Biochemist: How does a small helical binder grip a site that mixes exposed loop backbone, greasy side chains and positive charges, when every polar group it covers must give up water? The target is a bacterial acylphosphatase: MNDCLHIIVKGRVQGVYFRAYTQKQAVKLNLSGFVRNLPNGDVEIVAHGESEDLQKLITWCHKGPILAKVAEVLVNPHHGGEHFAEFEIR

The starting minibinder has 64 residues: SEDPAVSDEEFRTSFRLAIASVALAERYLRFLQEIHATETSPRIRREAARNIRLVRRWLRRNRQ

Structural biologist: It has to fit the nonpolar patches while replacing the hydrogen bonds that water supplies. All structures and outcomes here are computed, not measured. Each design is made from, and compared with, the best so far, which we call the baseline.

Biochemist: In the binder's second helix, R27 grazes target I66, and F31 rests on target Y17, Y21 and I66. What would you anticipate from R27M+F31L?

Structural biologist: A large predicted decline. No reliable binding arrangement emerges. Losing the aromatic ring may matter, but the two substitutions can't be separated.

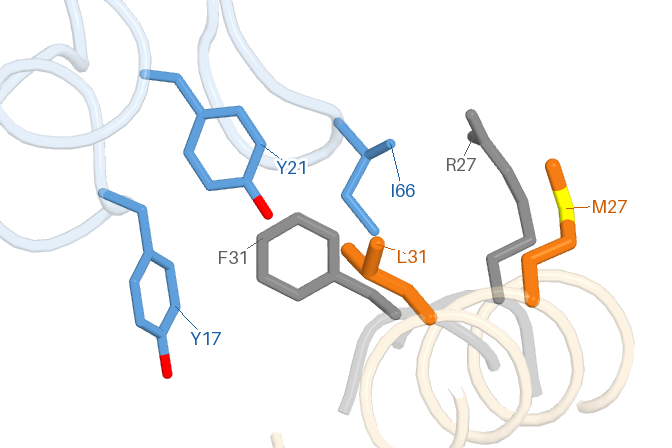
R27M+F31L overlaid on the earlier pose, with old side chains gray, new ones orange, and target Y17, Y21 and I66 blue. Each close-up shows one of several predicted models, with close polar atoms joined by dashes; some don't hold up in repeat predictions, and the text doesn't count them.

Biochemist: In the first helix, E10 touches target G15 and Y17, hydrogen-bonds to Y17's backbone and pairs with target R19; binder A18 brushes target L67. What does E10R+A18M do to the interaction?

Structural biologist: It loosens it greatly in the prediction, leaving no convincing complex. Arginine could repel target R19, though A18M may share the blame.

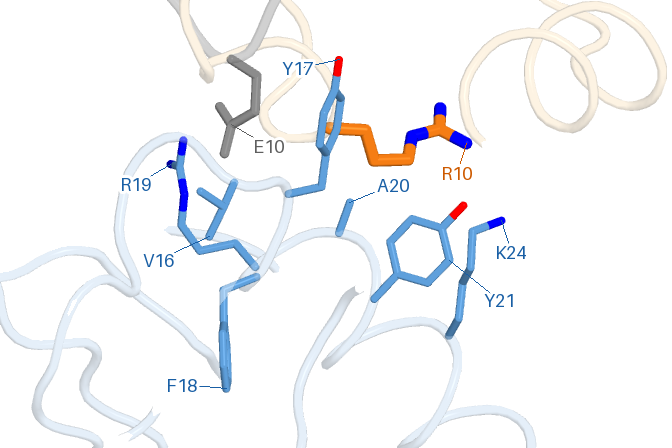
E10R overlaid on the earlier pose, near target V16, Y17 and R19.

Biochemist: P4, in the binder's opening loop, has no lasting target contact. Is binding diminished in P4K?

Structural biologist: No, predicted binding is enhanced, and this becomes the baseline. K4 lies against target I89, and binder A18 settles onto target L67. Lysine's long, flexible chain probably offers reach that proline lacks.

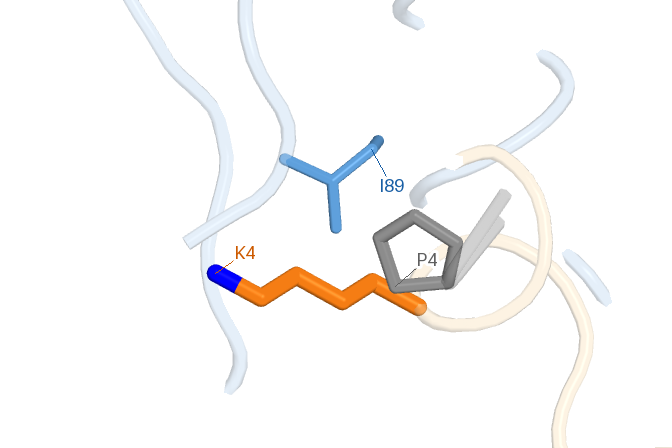
P4K beside target I89.

Biochemist: Does F31M, replacing the ring against target Y17, Y21 and I66, bring stronger binding than the baseline?

Structural biologist: No, modelled binding weakens sharply. M31 keeps target Y17 and Y21, adding a backbone hydrogen bond to the latter, but loses I66. Binder A5 and T13 also leave target A20 and G15. New hydrogen bonds from binder E34 and T38 to target Y21 and K24 apparently don't compensate.

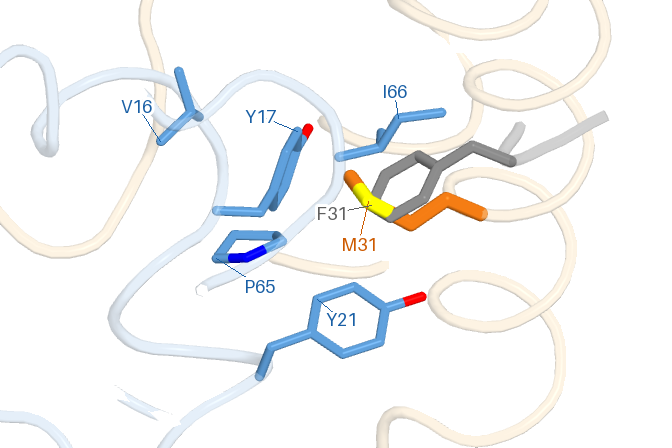
F31M among target Y17, Y21, P65 and I66.

Biochemist: Y28, in the second helix, hydrogen-bonds to target Y17 and nestles against target Y17, I66 and L67. What should I expect from Y28M?

Structural biologist: A steep decline in predicted binding, with no dependable placement. Methionine has neither ring nor hydroxyl, so it probably sacrifices both packing and the hydrogen bond.

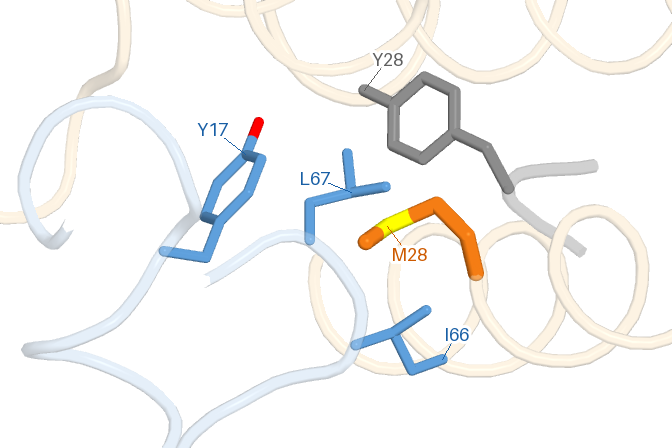
Y28M with target Y17, I66 and L67.

Biochemist: The binder's loop residue K4 leans on target I89. Tell me what K4D does to the interaction.

Structural biologist: It is predicted to loosen it. D4 only skims target I89, and binder A18 loses target L67. A short carboxylate seems a poorer partner for isoleucine than lysine's hydrocarbon stem.

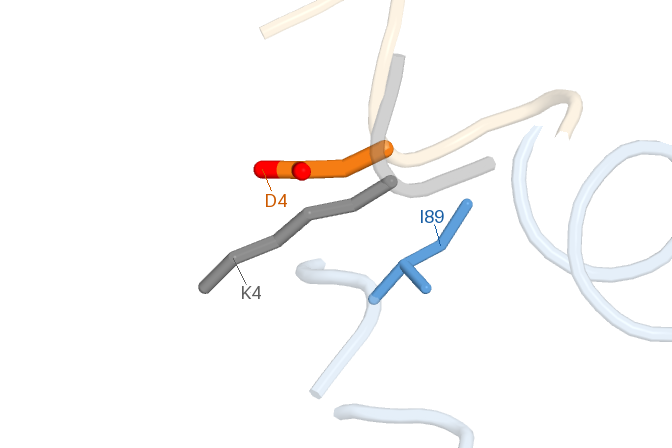
K4D beside target I89.

Biochemist: F11, in the first helix, sits against target Y17. Does F11L diminish binding?

Structural biologist: Yes, greatly, as modelled. L11 makes no persistent contact and the binder shifts. Its F31 and I35 gain target P65 and Y21, but its V6 and E10 stop packing against target Y17, and A5 leaves target A20. The ring may help position this baseline.

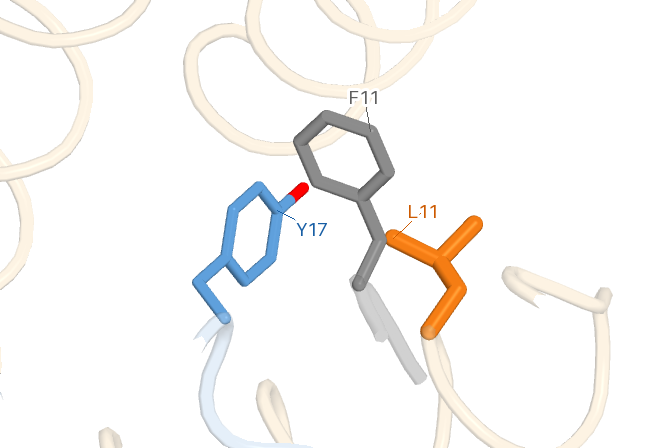
F11L beside target Y17.

Biochemist: Back to binder Y28, bonded to target Y17 and touching I66 and L67. Does Y28L give stronger binding?

Structural biologist: No, computed binding is far weaker, and the pose is unresolved. Together with methionine, this suggests that hydrophobicity alone is insufficient here.

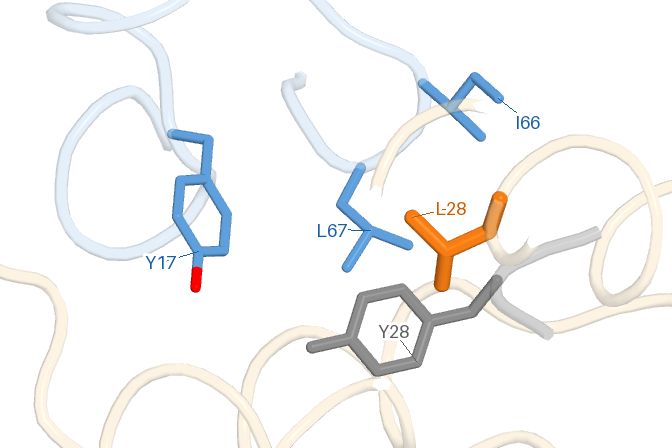
Y28L with target Y17, I66 and L67.

Biochemist: Binder E10 lies against target G15 and Y17, bonding to the latter's backbone. What would you anticipate from E10D?

Structural biologist: A predicted improvement, carried into the baseline. D10 keeps those contacts and also bonds to target V16's backbone. Binder S14 gains a backbone-to-backbone bond with target G15, while binder R27 leaves target I66. The shorter side chain likely seats its carboxylate better against the loop's amides.

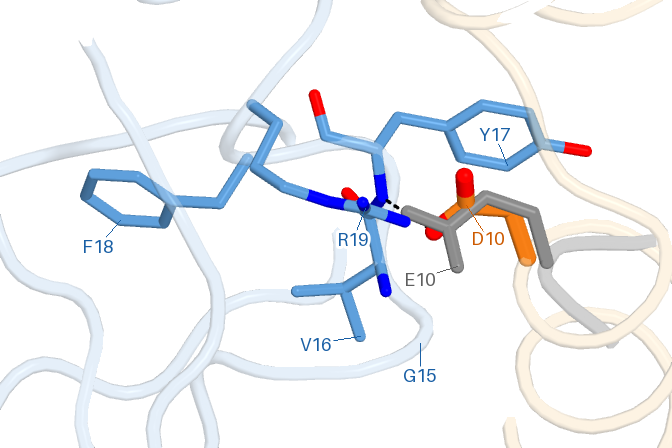
E10D with target G15, V16, Y17 and R19.

Biochemist: Binder F31 contacts target Y17, Y21 and I66, and E39, in a binder loop, forms a salt bridge with target K24. What does F31M+E39Y do?

Structural biologist: It tightens the modelled interaction and becomes the baseline. M31 keeps all of the ring's partners, while Y39 gives up the bridge and just brushes target A20. Binder K4's backbone and D10's carboxylate engage target R19, and binder A5 reaches target I89, though S14's added bond goes. F31M alone did badly before E10D, so its effect seems to depend on context; neither substitution earns sole credit.

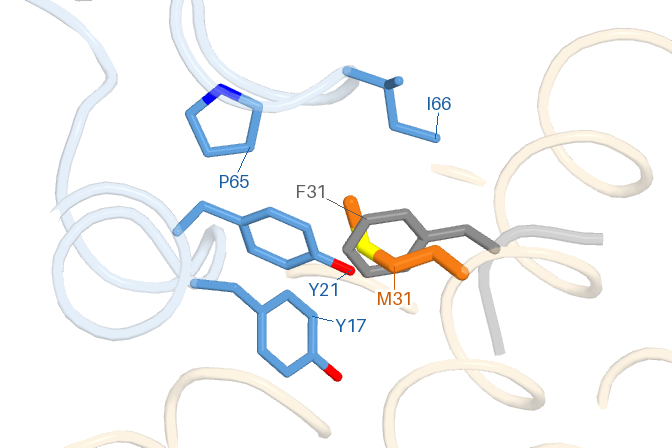
F31M among target Y17, Y21, P65 and I66.

Biochemist: Binder K4 now contacts target R19 and I89, while D10 holds target G15, V16, Y17 and R19. Is binding diminished in K4R+D10E?

Structural biologist: Yes, severely, in the prediction. R4 merely grazes target R19, and E10 target G15. Binder E9 and L17 lose target G15 and L67. Both charges are conserved, so geometry is the likely problem, at either position or both.

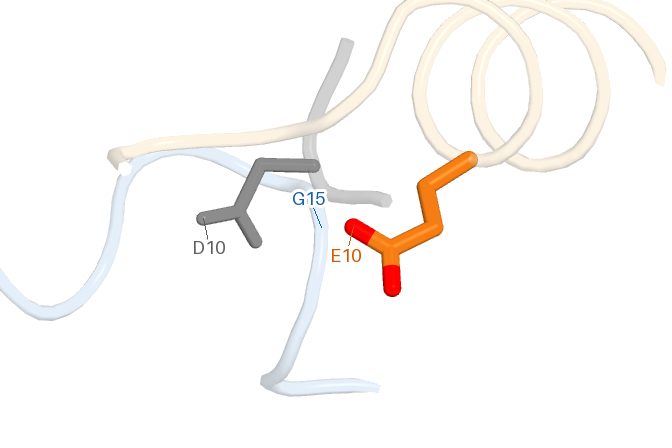
D10E near target G15, with the old binder overlaid on the new pose.

Biochemist: With binder K4 on target R19 and I89, and M31 on target Y17, Y21 and I66, does K4N+M31Y bind more strongly?

Structural biologist: No, predicted binding weakens. N4 preserves lysine's contacts. Y31 gains target P65 and a bond to I66's backbone but loses Y17, and binder A5 leaves target A20. Losing Y17 may be the cost, although neither substitution is isolated.

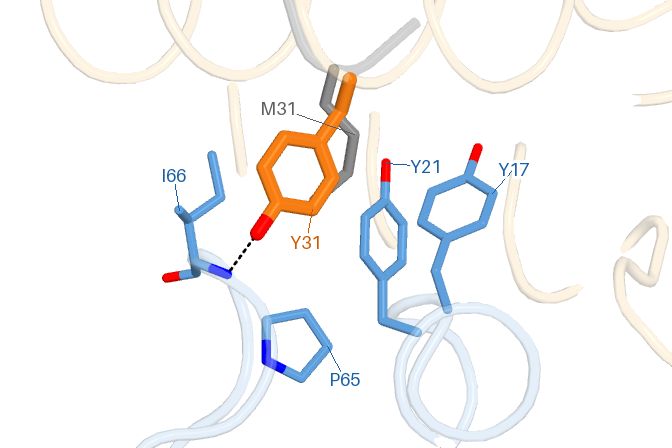
M31Y among target Y17, Y21, P65 and I66.

Biochemist: S14, in the first helix, bonds to target G15's backbone and touches target Y17. What outcome would S14E have?

Structural biologist: A large computed decline, without a trustworthy pose. Glutamate is probably too big for serine's place against the loop, and its charge costly to bury.

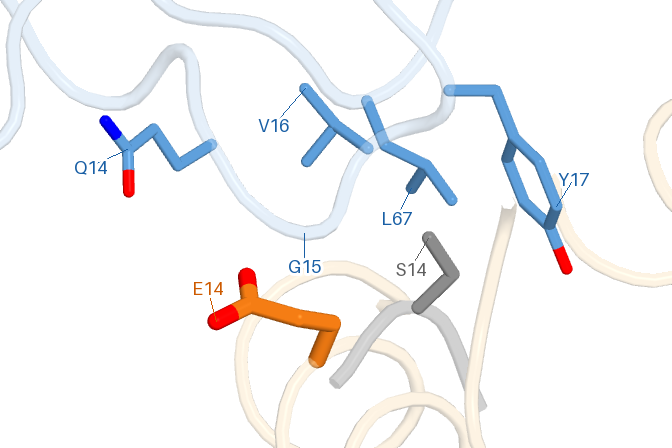
S14E overlaid on the earlier pose, near target Q14, G15, V16 and Y17.

Biochemist: I35, in the second helix, rests on target Y17. What does I35Y do to the interaction?

Structural biologist: It loosens it considerably in the model. Y35 spreads over target Y17, A20 and Y21, but binder K4 and E34 lose their hydrogen bonds to target R19 and Y21, and binder L17 leaves target L67. The extra bulk may disturb the wider fit.

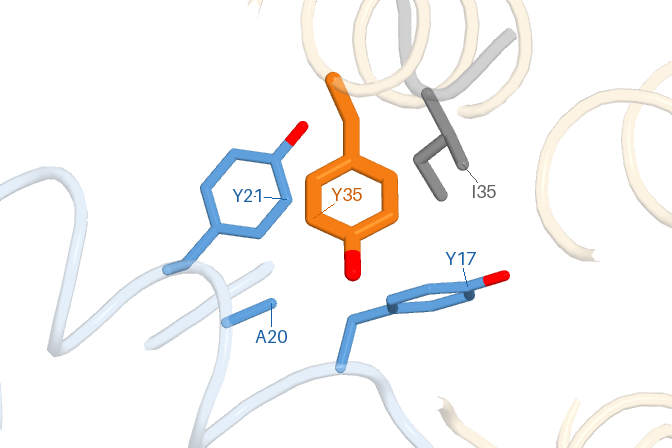
I35Y with target Y17, A20 and Y21.

Biochemist: Binder F11 still sits against target Y17. Is binding diminished by F11L on this baseline?

Structural biologist: No, predicted binding is essentially undiminished. L11 keeps a faint contact with target Y17. Binder S14 regains its backbone bond to target G15, while K4 loses its bond to target R19, and A5 leaves target A20 and I89. The substitutions adopted since may make the ring less necessary. The baseline keeps F11.

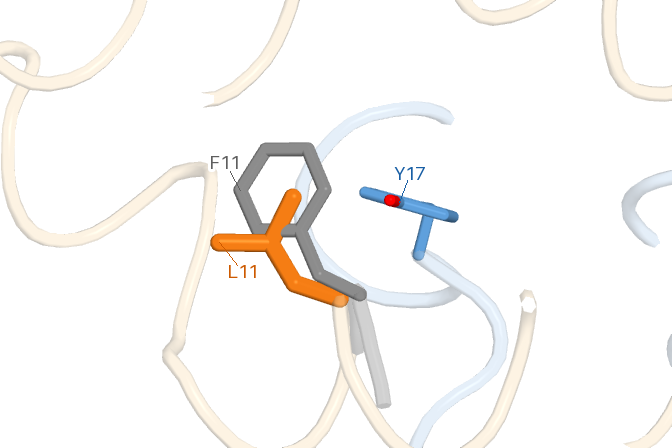
F11L beside target Y17.

Biochemist: Does F11S, at that same contact with target Y17, strengthen binding?

Structural biologist: No, it is expected to weaken drastically, and no clear complex forms. Serine presumably removes nonpolar bulk that leucine still supplies, whether for the interface or the binder's own fold.

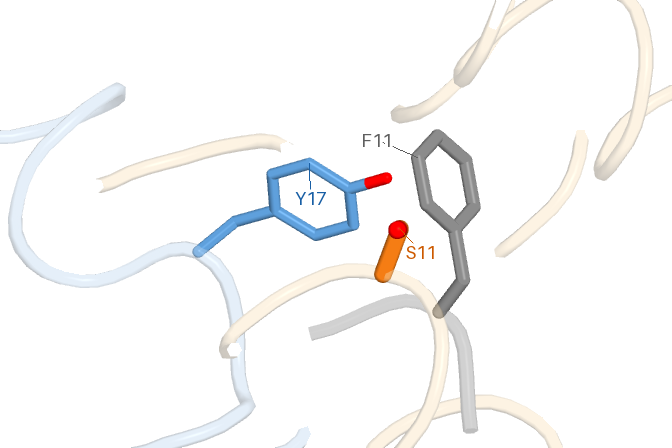
F11S beside target Y17.

Biochemist: What would you anticipate from I35M, where the binder's isoleucine meets target Y17?

Structural biologist: A large predicted decline. The pose is uncertain, so contacts can't explain it. Since tyrosine also fares badly, isoleucine's compact, branched shape may matter.

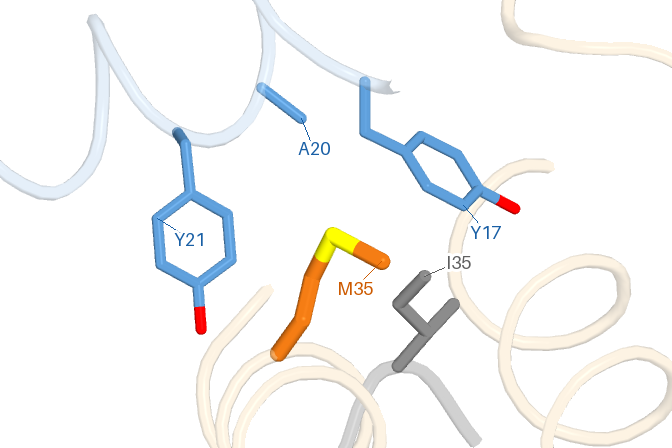
I35M with target Y17, A20 and Y21.

Biochemist: Which design comes out best overall?

Structural biologist: P4K+E10D+F31M+E39Y, which has a confidently modelled interface and is predicted to bind far better than the start: SEDKAVSDEDFRTSFRLAIASVALAERYLRMLQEIHATYTSPRIRREAARNIRLVRRWLRRNRQ

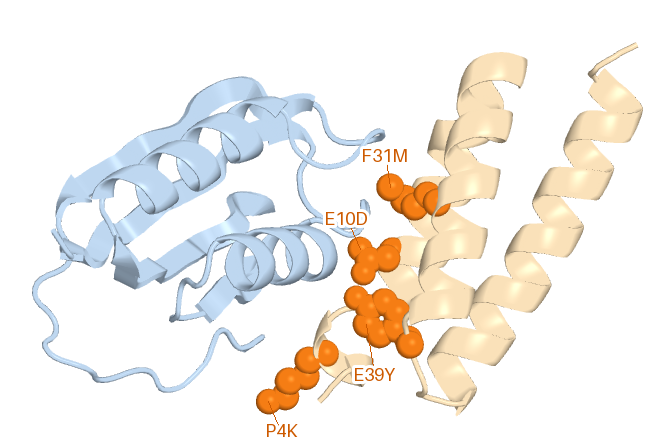
The final complex, with the target pale blue, the binder pale orange and side chains that differ from the start as orange spheres.

Biochemist: So what does this target want from a binder?

Structural biologist: The predictions favor surrounding target Y17 while satisfying the nearby backbone. On the binder's first helix, that means short polar residues: D10 for the backbone of target V16 and Y17 and the charge of R19, and S14 for target G15. Position 11 wants nonpolar bulk, with phenylalanine safer than leucine.

On the second helix, they favor Y28's ring and hydroxyl, a branched I35, and a residue at 31 that spans target Y17, Y21 and I66. Methionine does that alongside D10 and Y39, but not in the earlier setting. In the opening loop, lysine at 4 reaches target I89 and does better than proline or aspartate.

They disfavor methionine or leucine at 28, glutamate at 14, serine at 11, and tyrosine or methionine at 35. Arginine at 10 is suspect, though seen only in a pair. Extra local contacts, like those of Y35, are not favored when the rest of the interface pays for them.